The target is the xanthine and CO dehydrogenases maturation factor (XdhC/CoxF family) from Paracoccaceae.

Target sequence: MVVFGEGPEADGFAMLAAAAGYPVARPDRARPEEIDPRSAVVLFFHDHERELDILTAALDSDAFWIGAQGSRTAHARRCEGLQDRGVAKPAIDRVRGPIGLIPGTRDPRVLSISVLAEIIEAAR

Starting binder sequence: SEEENRRRVEEAAARLEEYKRRVERLKGKISEEDYEQLLELHKLGIRLLAKIAEKGSGEAADRLVILVIFLLQIIDRALERLEAQ

Folding the sequences together gives this model.
């Protein structure tokens, strides 16, 4: 797992993924050469420009799952921002959002369970 | 171990059935928001068990069992709190 962001959502997800037996990295930037096809990339913050920088770099990797926390509206804005940066639609479509099996939850622990379960399912 | 995971899955299924009955007894006695949240947590639990059954055994199944265990702790605490008010 490659986890980006600060705060209870990012911390809780990283702790849960580690407890479930996943290797977890929390880098300061996306390095596509260090992200392999067995990696999932998850973003948990709302700094729009930093989020787009991370997503643009992560989309140069072969990660099997790339997703970012946010509402349907935030996801639409995120996709528009990637398009404005010249990212091709097939690459933009790799970004999942809203993330999680029940994405509207207010409890970070439930969100973490819901998101990790989605990733485990996709890893098939 | 596969035997340990099987035992945990059977226990989790029994606990989710009990939680469903407890949630139904709270209908009309707690806020609609709390009731709906309990239903969503129960649905997530059922969905996780179904995914474990689909995976059978292996690392994915083992990891989903861990998630179910954490979810059951959250549900149990929520039910105890709401039943006490």
């Amino acid at each position: 797992m490659v986890v980006f962001g600060e705060g209870p959502e990012a911390d809780g997800f990283a702790m849960l993924a580690a407890a479930a037996g996943y290797p977890v990295a929390r880098p300061d930037r996306a390095r596509p050469e260090e992200i392999d096809p067995r990696s999932a990339v998850v973003l948990f913050f709302h700094d729009h420009e930093r989020e787009l920088d991370i997503l643009t770099a992560a989309l140069d990797s072969d990660a099997f799952w790339i997703g970012a926390q946010g509402s349907r509206t935030a996801h639409a804005r995120r996709c528009e921002g990637l398009q404005d940066r010249g990212v091709a639609k097939p690459a933009i479509d790799r970004v999942r959002g809203p993330i999680g099996l029940i994405p509207g939850t207010r409890d970070p622990r439930v969100l973490s369970i819901s998101v990790l379960a989605e990733i485990i399912e996709a890893a098939r | 171990s596969e035997e340990e995971n099987r035992r945990r899955v059977e226990e989790a299924a029994a606990r989710l059935e009990e939680y469903k009955r407890r949630v139904e007894r709270l209908k009309g006695k707690i806020s609609e928001e709390d009731y709906e949240q309990l239903l969503e947590l129960h649905k997530l639990g059922i969905r996780l068990l179904a995914k474990i059954a689909e995976k059978g055994s292996g690392e994915a199944a083992d990891r989903l069992v861990i998630l179910v265990i954490f979810l059951l702790q959250i549900i149990d605490r929520a039910l105890e709190r709401l039943e006490a008010q």

Every structure and binding outcome here comes from computation rather than from experiment.

## Variant 1

R77E is superior to the starting design by the score. In binder helix 3, Arg77 holds a positive charge close to the target's Arg109. Glutamate replaces that repulsion with a salt bridge, which probably explains the gain. This variant becomes the running best.

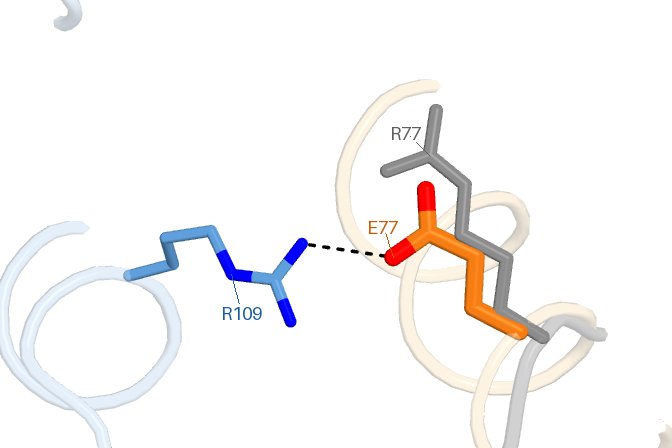
R77E beside target Arg109, with the old side chain in gray, the new one in orange and the target in blue. In every panel, a dashed line is a polar contact in that particular model; some don't hold up in repeat predictions, and the text doesn't count them.

## Variant 2

L44S/R63K is inferior to the running best by the score. In binder helix 2, Leu44 rests against target Leu101 and Ile102, whereas the small, polar serine reaches only Ile102. In helix 3, Lys63 preserves arginine's hydrogen bond to the target's Ala20 backbone, but its packing shifts from Ala20 toward Ile120. Either mutation could be responsible.

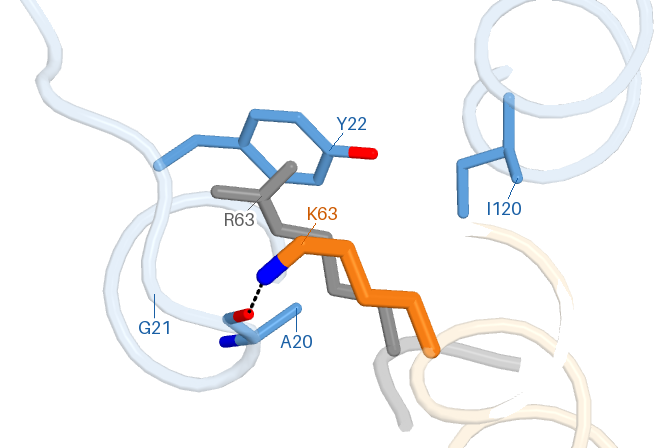
R63K with target Ala20, Gly21, Tyr22 and Ile120.

## Variant 3

By the score, R63I/F70I/L71A is far inferior. Isoleucine at binder position 63 cannot supply the hydrogen bond to target Ala20. Ile70 leaves the target's Leu16 and Ala19 for Ile113, which the shortened Ala71 now only grazes. Helix 3 thus gives up both a polar anchor and nonpolar bulk, plausibly a costly combination.

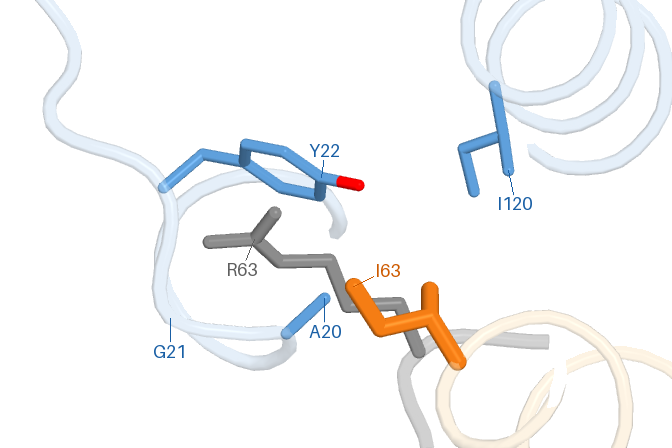
R63I with target Ala20, Gly21, Tyr22 and Ile120.

## Variant 4

L41I/L67S/E77A proves far inferior by the score. Its placement on the target is too uncertain to show new contacts. In the running best, binder Leu41 meets target Val110, Glu77 pairs with Arg109, and Leu67 lies among Leu16, Ile113, Leu116 and Ala117. Serine is chemically a poor match for that last, nonpolar patch, and alanine cannot form the salt bridge.

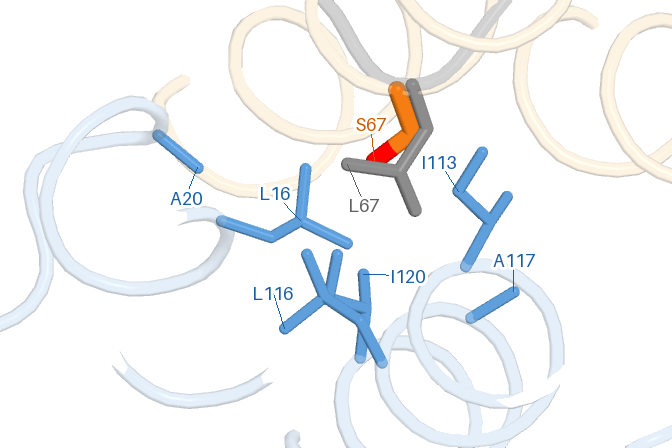
L67S with target Leu16, Ile113, Leu116, Ala117 and their neighbors.

## Variant 5

The score rates L41I/L48Y/I66W far inferior. Binder Ile41 retains the contact with target Val110, Tyr48 presses on Ile113 and Ala117 where leucine only brushed them, and Trp66 extends from Ala20 to Leu16 and Ala19. However, binder Lys51 loses its salt bridge to target Glu121, and Arg47 leaves Leu101. The large rings may gain their contacts by disturbing the surrounding fit.

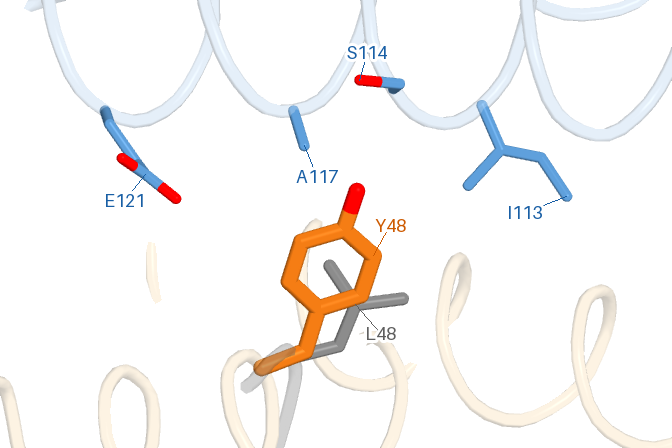
L48Y with target Ile113, Ser114, Ala117 and Glu121.

## Variant 6

R63Q/L67Y is also far inferior by the score. Binder Gln63 hydrogen-bonds to target Tyr22 instead of the Ala20 backbone. Tyr67 keeps Leu116 but exchanges Leu16, Ile113 and Ala117 for Ala20 and Ile120, suggesting that the ring does not fit where leucine sits.

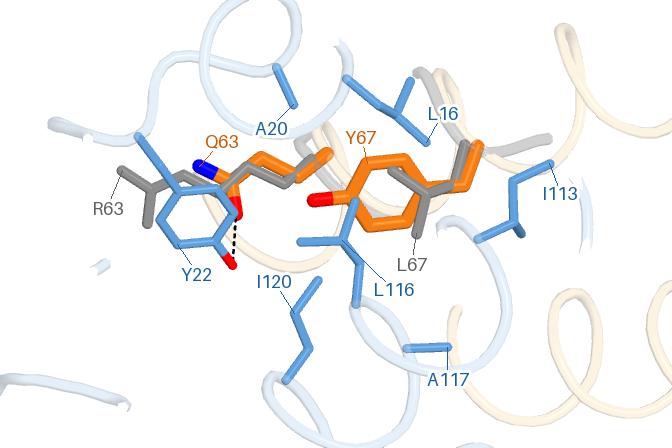
L67Y and R63Q with target Leu16, Ala20, Tyr22, Ile113, Leu116 and Ile120.

## Variant 7

With R63K/L67V/E77Y, the design is far inferior by the score. No reliable binding arrangement emerges, so any explanation is tentative. Valine shortens the binder's reach into the nonpolar patch around target Leu116, tyrosine removes the charge facing Arg109, and lysine offers fewer hydrogen-bond donors near Ala20.

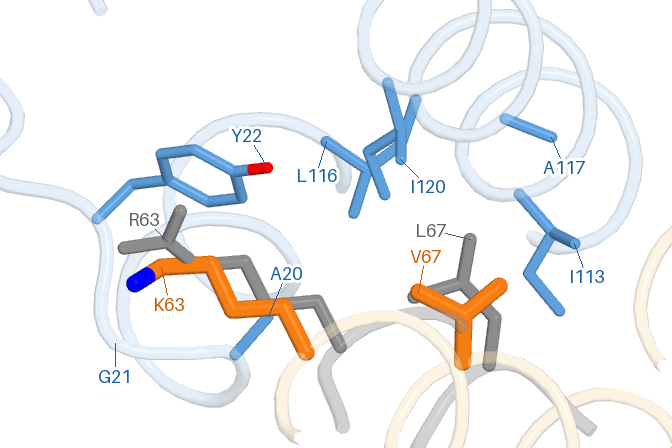
L67V and R63K with target Ala20, Tyr22, Ile113, Leu116 and Ala117.

## Variant 8

R63F/L64M/F70L comes out inferior by the score. Binder Phe63 covers target Ala20, Tyr22 and Ile120 but cannot hydrogen-bond to the backbone. Met64 adds Glu121 to leucine's contacts with Ala117 and Ile120, while Leu70 makes only glancing contact. The extra packing apparently fails to repay the losses.

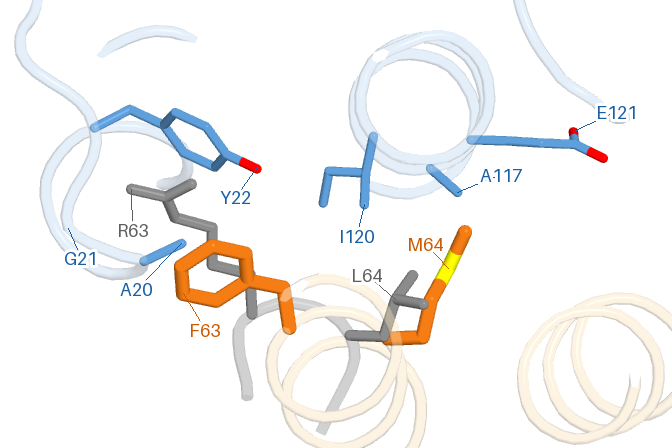
R63F and L64M with target Ala20, Tyr22, Ala117, Ile120 and Glu121.

## Variant 9

Q37E/L41Q is superior by the score. Gln37, in binder helix 2, has no lasting target contact, but Glu37 hydrogen-bonds to target Thr105 and the Arg106 backbone. Gln41 maintains leucine's contact with Val110, and binder Arg47 gains a salt bridge to Glu121. A carboxylate suits the donors of this polar loop, although the two mutations are not tested apart. Both enter the running best.

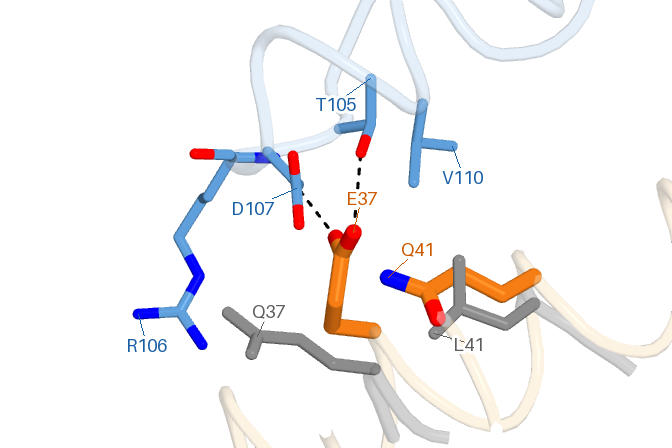
Q37E and L41Q with target Thr105, Arg106, Asp107 and Val110.

## Variant 10

By the score, E40A/R47K/I66F is superior. Binder Phe66 covers target Ala19 as well as Ala20, small residues that leave room for a ring. Lys47 gives up the Glu121 salt bridge but lies along both Leu101 and Ile102. Ala40, like the glutamate before it, hardly reaches Ile102. Binder Glu37 also gains a hydrogen bond to the target's Asp107 backbone. All three mutations are carried forward.

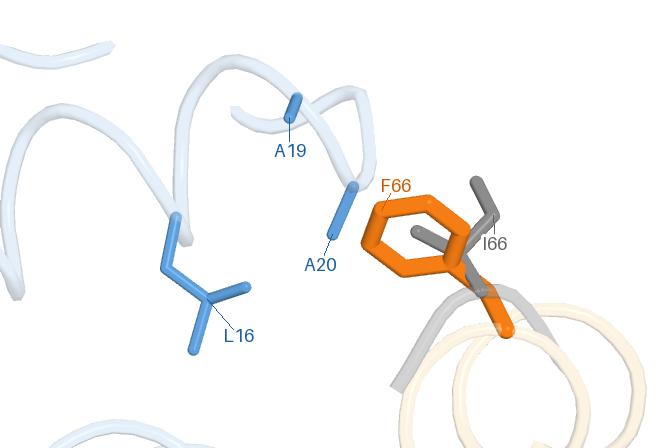
I66F with target Leu16, Ala19 and Ala20.

## Variant 11

A40E/Q41E/F66I is inferior by the score. It reverses two of the preceding mutations: binder Glu40 still makes little contact, and Ile66 retreats to target Ala20 alone. Glu41 keeps Val110 but brings a negative charge near the target's Asp107, and binder Glu37 loses its backbone bond to that residue. Repulsion and reduced packing may both contribute.

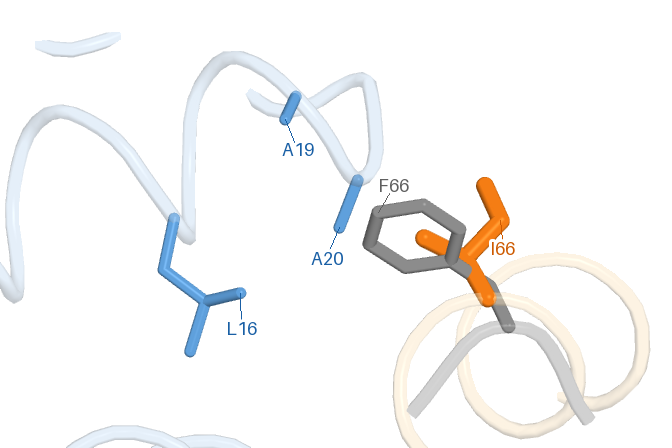
F66I with target Leu16, Ala19 and Ala20.

## Variant 12

L64K/F70M is about level with the running best by the score. Binder Lys64 keeps target Ile120 and trades Ala117 for a salt bridge with Glu121. Met70 only skims Leu16 and Ile113, where phenylalanine packed. Gains and losses may cancel, or both positions may be tolerant. The running best is unchanged.

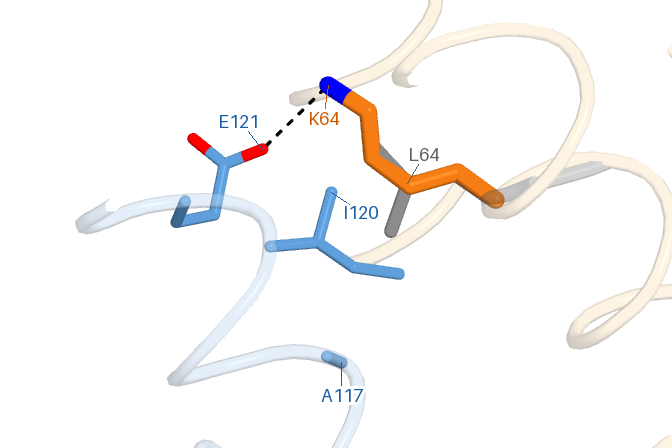
L64K with target Ala117, Ile120 and Glu121.

## Variant 13

The score finds Q41N/L44N/L48A far inferior. Binder Asn41 still meets target Val110, and Ala48 loses contacts that were already faint. The conspicuous change is at position 44, where leucine spans target Leu101, Ile102, Ile113 and Ser114 but asparagine retains only Ile102. As with serine, a polar group seems ill suited to this mostly nonpolar site.

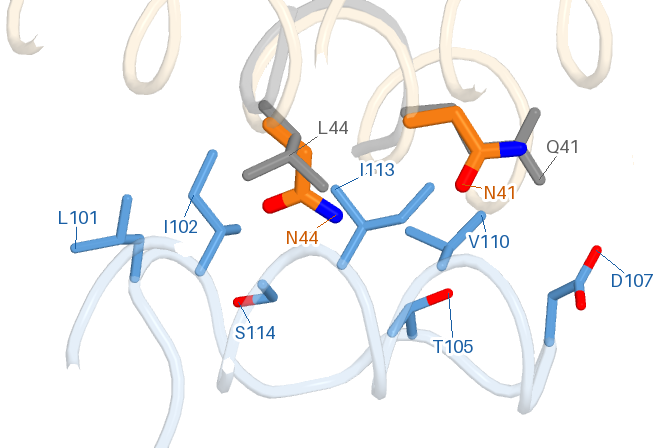
L44N and Q41N with target Leu101, Ile102, Val110, Ile113 and Ser114.

## Variant 14

L48I leaves the score essentially unchanged. Binder Ile48 settles against target Ala117, which leucine only brushed, but elsewhere Glu37 loses its hydrogen bond to Thr105 and Leu67 loses Ile113. The position tolerates this similar side chain, and the running best keeps leucine.

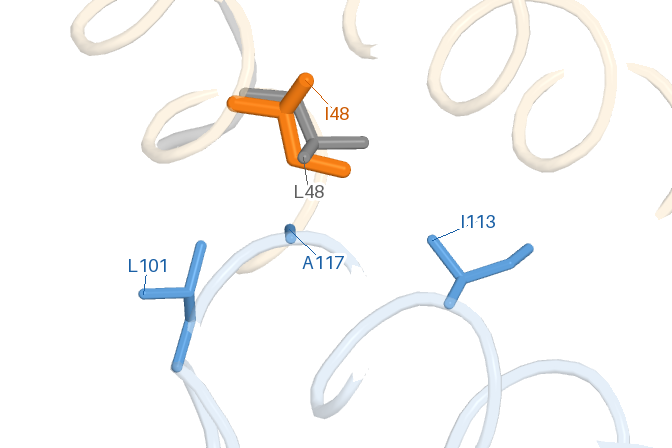
L48I with target Leu101, Ile113 and Ala117.

## Variant 15

Q41Y/K51L/F70E is superior by the score. The ring of binder Tyr41 spans target Thr105 and Val110, where glutamine met only Val110. Leu51 stays against Glu121 without lysine's salt bridge or Leu101 contact, and Glu70 largely withdraws from Leu16 and Ile113. Meanwhile, binder Glu37 gains a salt bridge to Arg106, and Lys55 gains packing and a backbone hydrogen bond at Ile120. These additions may outweigh the losses, though no single mutation can be credited. This is the new running best.

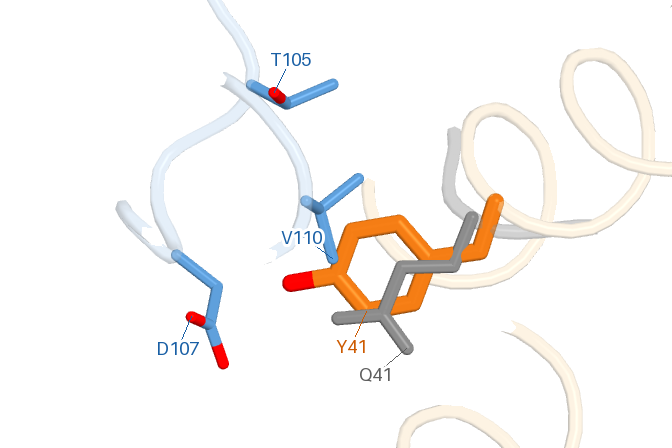
Q41Y with target Thr105, Asp107 and Val110.

## Variant 16

K43W/L44S/K55N is far inferior by the score. Despite its size, binder Trp43 makes less contact with target Ile102 than lysine does. Ser44 gives up leucine's packing on Leu101, Ile102 and Ser114, and the short Asn55 loses the hydrogen bonds to the Ile120 and Ala123 backbones. Helix 2 probably loosens at several points.

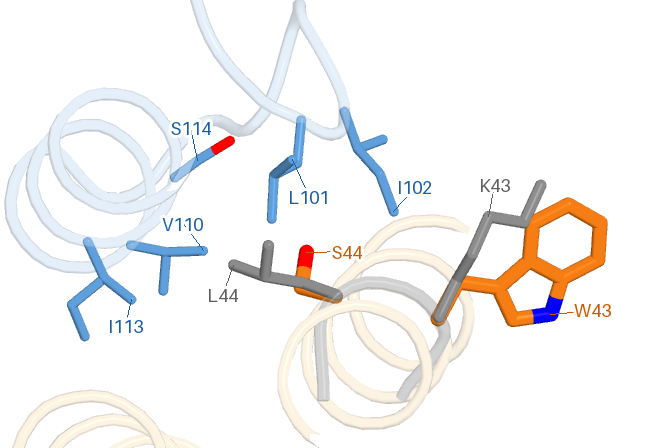
L44S and K43W with target Leu101, Ile102, Val110, Ile113 and Ser114.

## Variant 17

By the score, R63M/L64F/I74D is far inferior. Binder Met63 keeps its packing but lacks arginine's hydrogen bonds to the target's Ala20 and Gly21 backbones. Phe64 adds contact with Glu121 while neighboring binder Lys55 loses Ile120. Asp74 forms a salt bridge with target Arg109 but abandons Val110. A new charge pair evidently does not guarantee a gain.

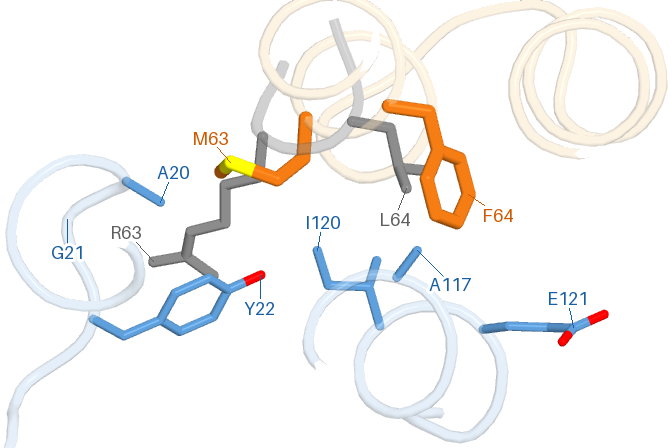
R63M and L64F with target Ala20, Gly21, Tyr22, Ala117, Ile120 and Glu121.

## The final design

Variant 15 is the overall best, far superior to the start by the score and with a confidently predicted interface. It carries Q37E/E40A/L41Y/R47K/K51L/I66F/F70E/R77E.

Final binder sequence: SEEENRRRVEEAAARLEEYKRRVERLKGKISEEDYEELLAYHKLGIKLLALIAEKGSGEAADRLVFLVIELLQIIDEALERLEAQ

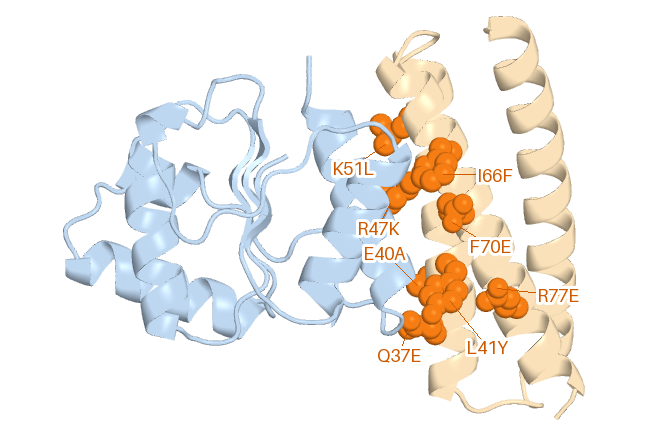
The final complex, with the target in pale blue, the binder in pale orange and side chains that differ from the start as orange spheres.

The predictions favor a nonpolar center built on binder Leu44, against target Leu101 and Ile102, and Leu67, against Leu16, Ile113, Leu116 and Ala117. Every variant replacing either leucine is inferior, though each also carries other mutations. Around them, the favored design places Phe66 over target Ala19 and Ala20, with Tyr41, Leu71 and Ile74 against Val110. Binder positions 64 and 70 appear more permissive.

At the edges, the predictions favor complementary polar groups. Binder Glu77 pairs with target Arg109, the one improvement traced to a single mutation, and Glu37 engages Arg106. The long donors Arg63 and Lys55 reach the target backbone at Ala20 and Gly21 and at Ile120 and Ala123, respectively.

The computed results argue against positive charge facing target Arg109, negative charge near Asp107, and small or polar residues at binder positions 44 and 67. They also discourage replacing Arg63, or adding bulk that displaces neighboring contacts.